Researcher: The target is a PqqD family protein from Bacillota, possibly one domain of it: MQLKLKSDLILREVADQHVIVPVGKRVQEVTSIVYISSSAAYLWEYMKNNEFEIDDLVKMIVEHYDGVSEETARKDVEGYIKLLTDNYIIDDGRVRGSVYVRVPKK

The starting minibinder is: SERLEKARRLARENFDSLLDFVAKKGIEDNFLFVIIDASTGELDTVSLDEVRRLLDENPDLKKRMKIDLKESGDKIYVFLQVPKEEDLQ

Here is the predicted structure of the unmutated complex.
Amino acid sequence: MQLKLKSDLILREVADQHVIVPVGKRVQEVTSIVYISSSAAYLWEYMKNNEFEIDDLVKMIVEHYDGVSEETARKDVEGYIKLLTDNYIIDDGRVRGSVYVRVPKK
Amino acid sequence: SERLEKARRLARENFDSLLDFVAKKGIEDNFLFVIIDASTGELDTVSLDEVRRLLDENPDLKKRMKIDLKESGDKIYVFLQVPKEEDLQ
């Protein structure tokens, strides 16, 4: 299944932390600042420019980091995608704090 | 943590109260104030005094800032997302 990141999200470093920061139109949406690990930041650079599958990211981790099993990499990647999904960073049509328009009954 | 939740409560009620709390308790070393450019995402780490000066010079800014507090390690990060300067009239 192909996945994609929302636009207008920037990866920055502050102190020794990696943070995902909204800009432009994304600032007006309810997207909070999200901290990620160094390995997640490595994946982010690919993910921001490509549609991807979980298997693509698992392969990247196993190939880039010595001594990481496919099983461990998959668990970590799945957790990372869950984090991004829960924070409304995955382009799946949802935004944090979305409000349905209500028609007043008066 | 307890400190994070207290800091969030103070920031929600009155951001000056958070700044006073940090200064009064002498815990500035555990807080990192970060100004975020809303158009570019550039980060600027600033001192408590710099934050106070910014707010003193721009008294309406507190109403327009987006404030997000996150704890990481032994630091509490106070992210201040500030509108573009052309919107500060």

Modeller: All structures and binding changes here are computed predictions, unconfirmed by measurement.

Researcher: What does p.Thr40Ile/p.Gly41Glu/p.Glu42Tyr do to the binder?

Modeller: It comes out behind in the prediction. Thr40 and Gly41, where a loop enters strand 2, hydrogen-bond through their backbones to target Arg12, which Glu42 grazes. The variant cannot be placed reliably. Replacing glycine may strain that backbone, but the changes are not tested separately.

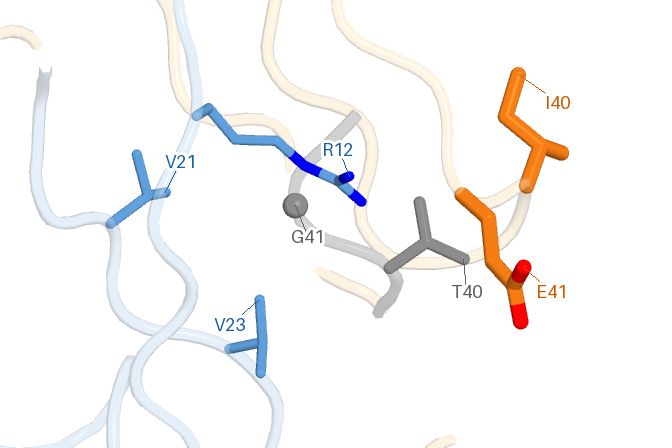
Binder changes p.Gly41Glu and p.Thr40Ile overlaid on the earlier pose near target Arg12, Val21 and Val23, with old side chains gray, new ones orange and target residues blue. The close-ups each come from a single predicted structure, whose polar contacts are dashed; only those that persist from model to model count as bonds in the text.

Researcher: And p.Ile36Tyr/p.Ser72Met/p.Tyr77Arg?

Modeller: These are predicted to weaken binding. In the incumbent, the best design so far, Ile36 rests against target Ile33, Ser72 hydrogen-bonds to target Gln17, and Tyr77 lies against target Val14 and Tyr35. No dependable arrangement emerges after these changes to three strands, so the cause is unclear.

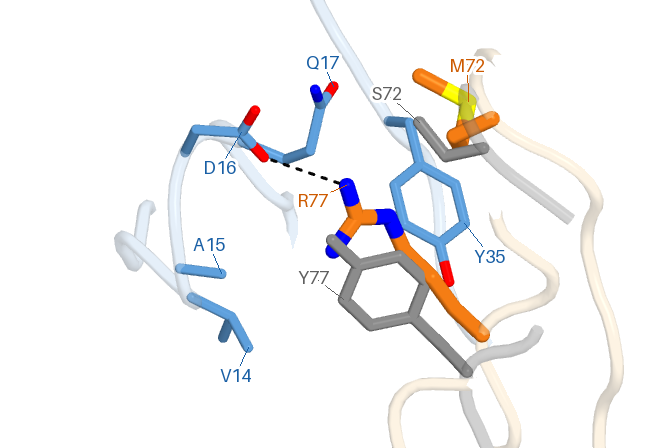
Changes p.Tyr77Arg and p.Ser72Met near target Val14, Gln17 and Tyr35.

Researcher: What about p.Phe79Tyr, on strand 4?

Modeller: It comes out ahead in the prediction and becomes the incumbent. The ring stays against target Val14, Ile33 and Tyr35 and gains a hydrogen bond to target Gln17, which binder Ser72 releases. Binder Asp68 switches its hydrogen bond from the target's Ile33 backbone to Tyr35. Tyrosine probably suits this spot by offering a hydroxyl to the polar rim of a hydrophobic patch.

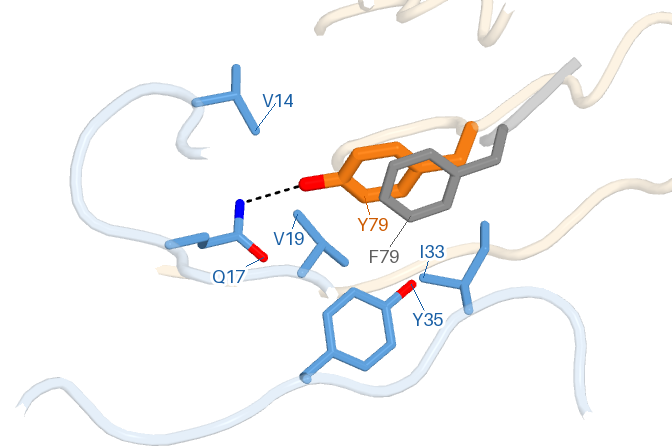
Change p.Phe79Tyr with target Val14, Gln17, Ile33 and Tyr35.

Researcher: How does p.Asp68Phe fare, on strand 3?

Modeller: The prediction puts it behind. Phenylalanine leans on target Thr31, Ser32 and Ile33 but gives up aspartate's hydrogen bond to target Tyr35. Binder Ile36 also leaves target Ile33, and Ser72 replaces Tyr79 as the partner of target Gln17. The added nonpolar contact seems a poor trade for a small polar group.

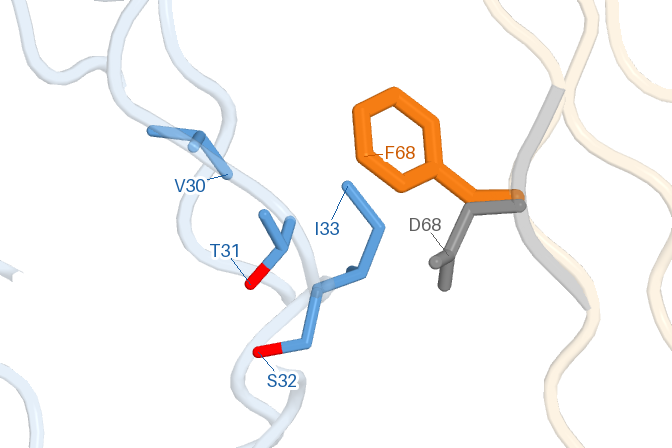
Change p.Asp68Phe near target Thr31, Ser32 and Ile33, with the old binder overlaid on the new pose.

Researcher: What happens with p.Leu32Gln/p.Asp68Glu?

Modeller: Predicted binding weakens sharply, and the binder's placement becomes uncertain. Glutamate keeps the charge but may be too long for aspartate's fit against target Ile33 and Tyr35. Leu32, on strand 1, has no lasting target contact, though making it polar could unsettle the binder's fold. Either might be responsible.

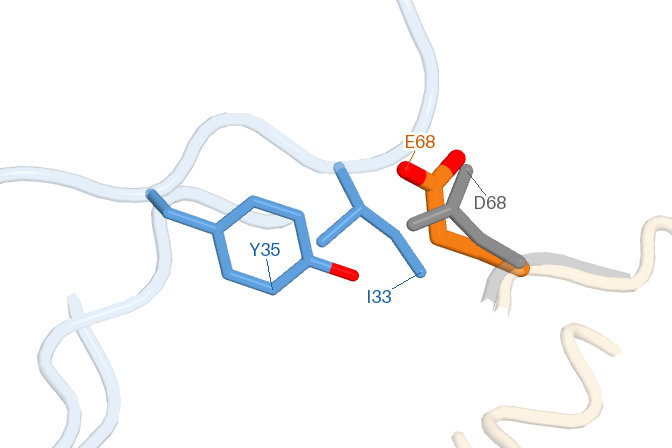
Change p.Asp68Glu overlaid on the earlier pose beside target Ile33 and Tyr35.

Researcher: And p.Ile36Val/p.Tyr79Arg?

Modeller: That pair falls far behind in the prediction, without a credible bound structure. Ile36 touches target Val21 and Ile33 in the incumbent, and valine has less reach. Arginine puts a charge where the Tyr79 ring covers target Val14, Ile33 and Tyr35. Both plausibly erode the hydrophobic contact.

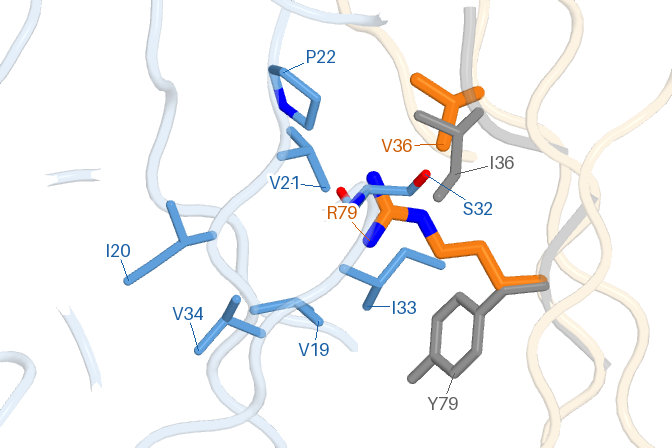
Changes p.Tyr79Arg and p.Ile36Val overlaid on the earlier pose near target Val19, Val21 and Ile33.

Researcher: What of p.Glu42Asp/p.Asp68Asn/p.Tyr79Phe?

Modeller: The combination is predicted to weaken binding. Asp42 forms a salt bridge with target Arg12, and Asn68 trades the hydrogen bond with target Tyr35 for one to the target's Thr31 backbone. Phe79 keeps the ring contacts but loses the bond to target Gln17. Removing the hydroxyl is a reasonable suspect, since adding it alone is favorable.

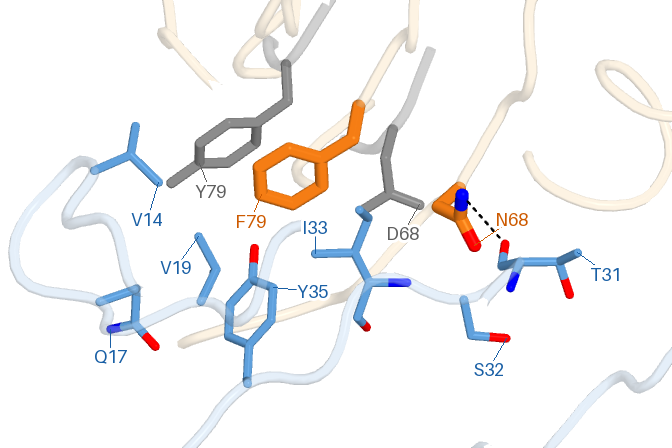
Changes p.Tyr79Phe and p.Asp68Asn with target Gln17, Thr31, Ile33 and Tyr35.

Researcher: How about p.Leu69Thr/p.Tyr77Leu?

Modeller: It comes out well behind in the prediction, with no trustworthy placement. In the incumbent, Leu69 on strand 3 only brushes target Tyr35, while Tyr77 on strand 4 rests against target Ala15 and Gln17. Losing that ring may matter, or threonine may support the binder's fold less well.

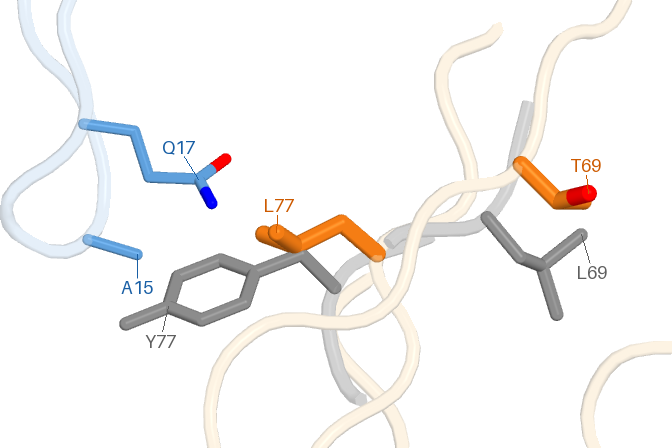
Changes p.Tyr77Leu and p.Leu69Thr near target Ala15 and Gln17.

Researcher: What does p.Asp68Met do?

Modeller: Binding is predicted to weaken. Like phenylalanine, methionine lies along target Thr31, Ser32 and Ile33, drops the hydrogen bond to target Tyr35, and brings the same shifts at binder Ile36, Ser72 and Tyr79. Flexible or rigid, a larger nonpolar side chain appears ill suited here.

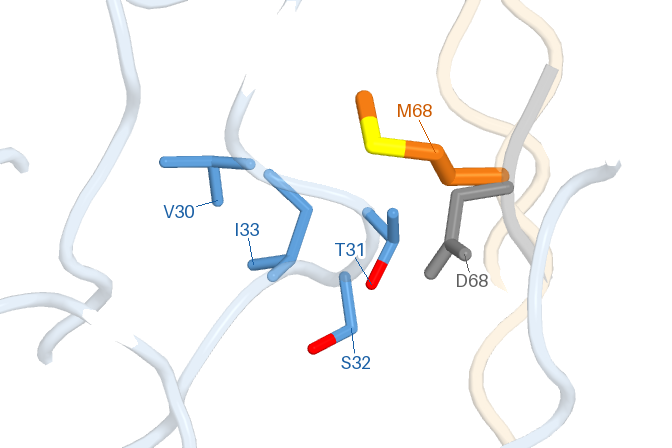
Change p.Asp68Met near target Thr31, Ser32 and Ile33, with the old binder overlaid on the new pose.

Researcher: And p.Gln81Ser, on strand 4?

Modeller: This trial comes out behind in the prediction. Glutamine hydrogen-bonds to target Ser32, whereas serine, presumably too short, holds no lasting contact. Binder Asp68 moves from target Tyr35 to Ser32, and binder Tyr79 gains a hydrogen bond to Tyr35, but the rearrangement apparently does not compensate.

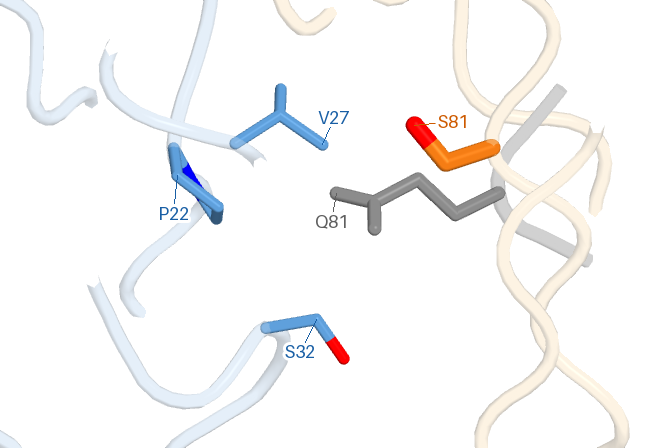
Change p.Gln81Ser with target Pro22, Val27 and Ser32.

Researcher: What about p.Ile36Ser, on strand 1?

Modeller: It is predicted to weaken binding, and this change alone leaves the complex poorly defined. Isoleucine sits against target Val21 and Ile33. A small polar serine probably cannot cover those hydrophobic side chains, and it may also stabilize the strand less.

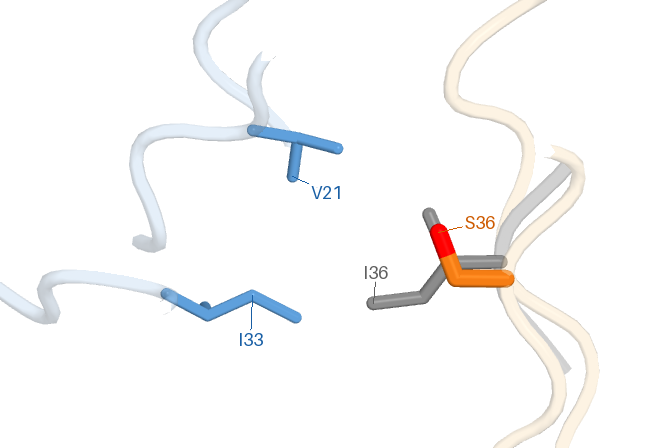
Change p.Ile36Ser beside target Val21 and Ile33.

Researcher: How does p.Lys24Arg/p.Asp68Asn/p.Tyr77His fare?

Modeller: The prediction puts it ahead, making it the incumbent. Residue 24, in a loop, stays clear of the target. Asn68 releases target Tyr35 and hydrogen-bonds to the target's Thr31 backbone. His77 leaves tyrosine's place by target Ala15 and Gln17 to touch and hydrogen-bond with Tyr35, and binder Tyr79 switches its bond from Gln17 to Tyr35 too. Binder Lys66 reaches target Val27 and Lys70 bonds to the target's Ile33 backbone, though binder Ile36 loses Ile33. The polar contacts around target Tyr35 may explain the gain, but no change earns individual credit, and Asn68 also appears in a losing combination.

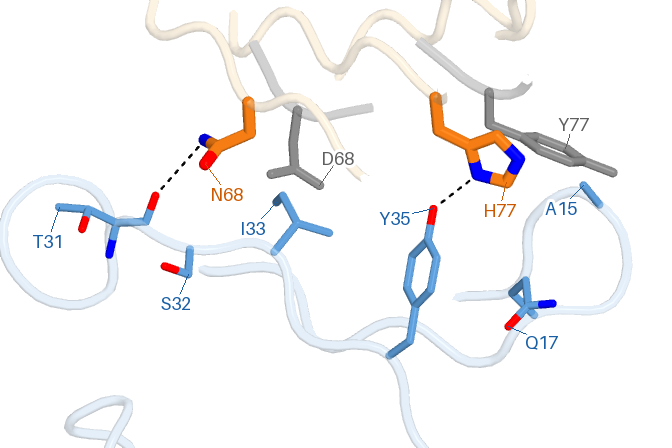
Changes p.Tyr77His and p.Asp68Asn with target Gln17, Thr31, Ile33 and Tyr35.

Researcher: And p.Val34Ile/p.Pro83Phe?

Modeller: Together they are predicted to strengthen binding, and both carry forward in the new incumbent. On strand 1, Val34 only grazes target Val14, while the longer isoleucine settles against it. In the loop after strand 4, Pro83 has no lasting contact, while phenylalanine meets target Val27. Each adds nonpolar contact with a valine, though their shares cannot be separated.

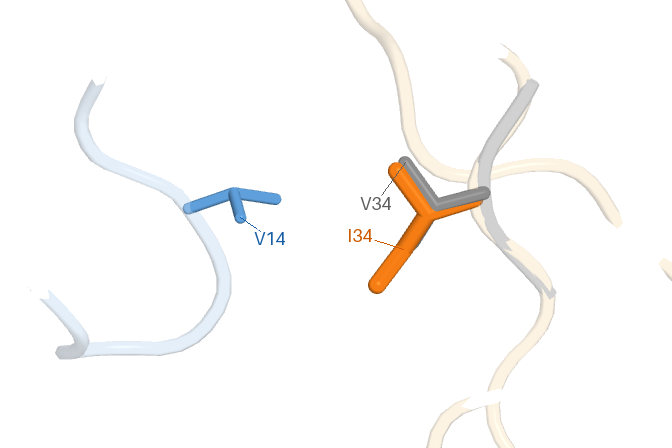
Change p.Val34Ile beside target Val14.

Researcher: What happens with p.Glu42Asp/p.Gln81Phe?

Modeller: It comes out about level in the prediction, so the incumbent stays. Glu42 now has a salt bridge with target Arg12, and aspartate preserves it. Phe81 sits against target Pro22, Val27 and Ile33, which glutamine only skims. The contacts do not explain why that brings no gain.

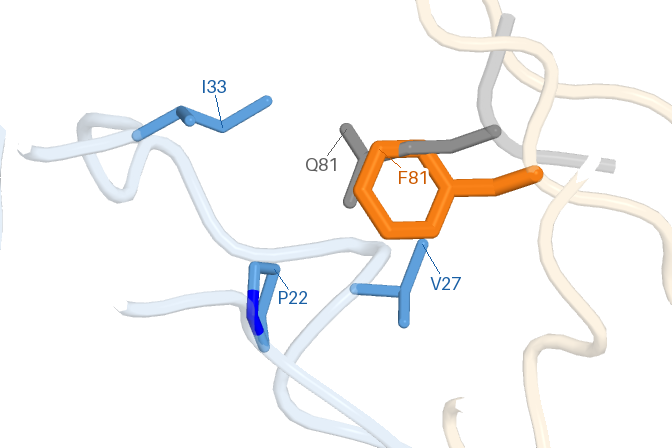
Change p.Gln81Phe with target Pro22, Val27 and Ile33.

Researcher: What about p.Ser39Arg/p.His77Tyr?

Modeller: Predicted binding is much weaker, with no reliable arrangement. Ser39 sits in a loop just touching target Val23 and Gly24, where arginine may be too bulky. Tyrosine could also disrupt the fit of His77 against target Tyr35. Earlier incumbents accommodate Tyr77, which casts some suspicion on Arg39, but their surroundings differ.

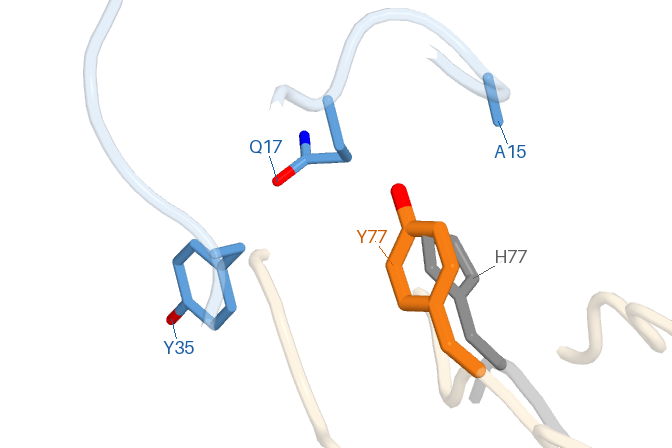
Change p.His77Tyr near target Ala15, Gln17 and Tyr35.

Researcher: And p.Leu43Val/p.Tyr79Trp/p.Gln81Leu?

Modeller: The trio lands behind in the prediction. Val43, on strand 2, still touches target Arg12 and Val14. Trp79 keeps a hydrogen bond to target Tyr35 but shifts its ring contact from there to target Val19 and Val21, and Leu81 meets target Pro22 and Ile33. Binder Thr40 loses its backbone bond to Arg12, so the altered packing may come at that loop's expense.

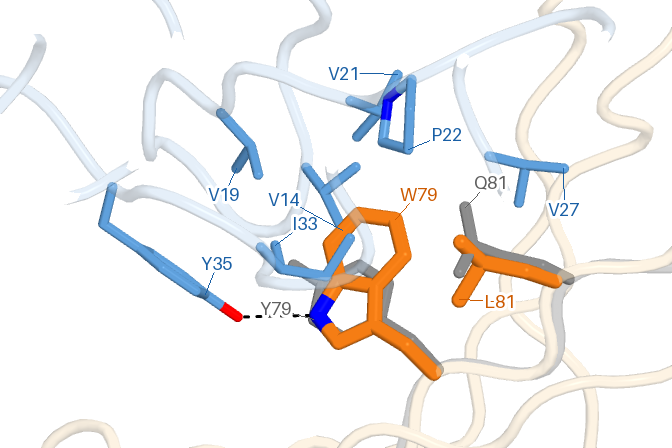
Changes p.Tyr79Trp and p.Gln81Leu with target Val19, Val21, Pro22, Ile33 and Tyr35.

Researcher: How does p.Ala23Ser/p.Glu42Asp/p.Gln81Phe compare?

Modeller: Predicted binding is essentially unchanged, and the incumbent stays. Residue 23, in helix 2, makes no lasting target contact either way. Asp42 again pairs with target Arg12, and Phe81 covers target Pro22, Val27 and Ile33, while binder Tyr79 slips off target Val14. The serine adds no evident benefit.

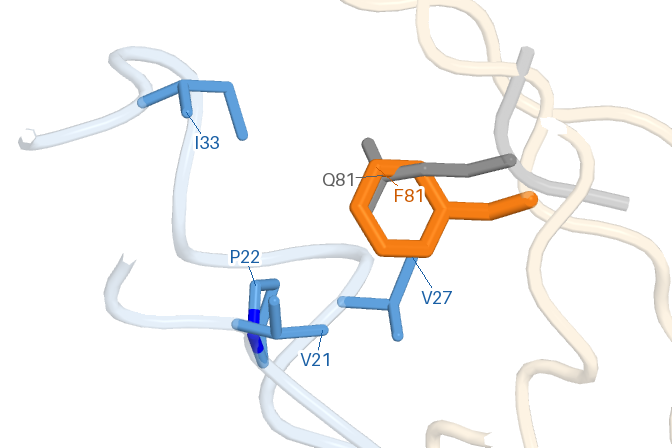
Change p.Gln81Phe with target Val21, Pro22, Val27 and Ile33.

Researcher: Which design is best overall?

Modeller: The one carrying p.Lys24Arg/p.Val34Ile/p.Asp68Asn/p.Tyr77His/p.Phe79Tyr/p.Pro83Phe comes out far ahead of the start in the prediction, with a confidently modelled interface.

Its sequence is: SERLEKARRLARENFDSLLDFVARKGIEDNFLFIIIDASTGELDTVSLDEVRRLLDENPDLKKRMKINLKESGDKIHVYLQVFKEEDLQ

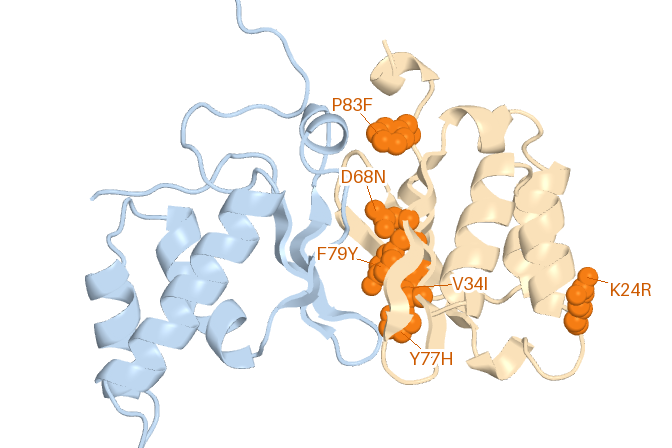
The whole final complex, with the target pale blue, the binder pale orange and side chains that differ from the start as orange spheres.

Researcher: What does this target want from a binder?

Modeller: The predictions favor strands that cover the target's hydrophobic Val14, Val21 and Ile33, with hydrogen-bonding groups around its Tyr35. Binder position 79 is central, and tyrosine supplies both ring and hydroxyl. The best design adds isoleucines at 34 and 36, Leu43, and Phe83 against target Val27. Its polar contacts include His77 with target Tyr35, Ser72 with target Gln17, and Lys66 and Lys70 with the target backbone. Binder Ala38, Thr40 and Gly41 anchor a loop through backbone bonds to target Gly24 and Arg12, and either acidic residue at 42 pairs with Arg12.

The predictions also favor a small polar residue at binder position 68 and glutamine over serine at 81, where phenylalanine brings no clear gain. They argue against large nonpolar side chains at 68 and serine at 36. Arginine at 39, 77 or 79 and bulkier residues at 40 and 41 also look risky, though that evidence comes only from combined changes.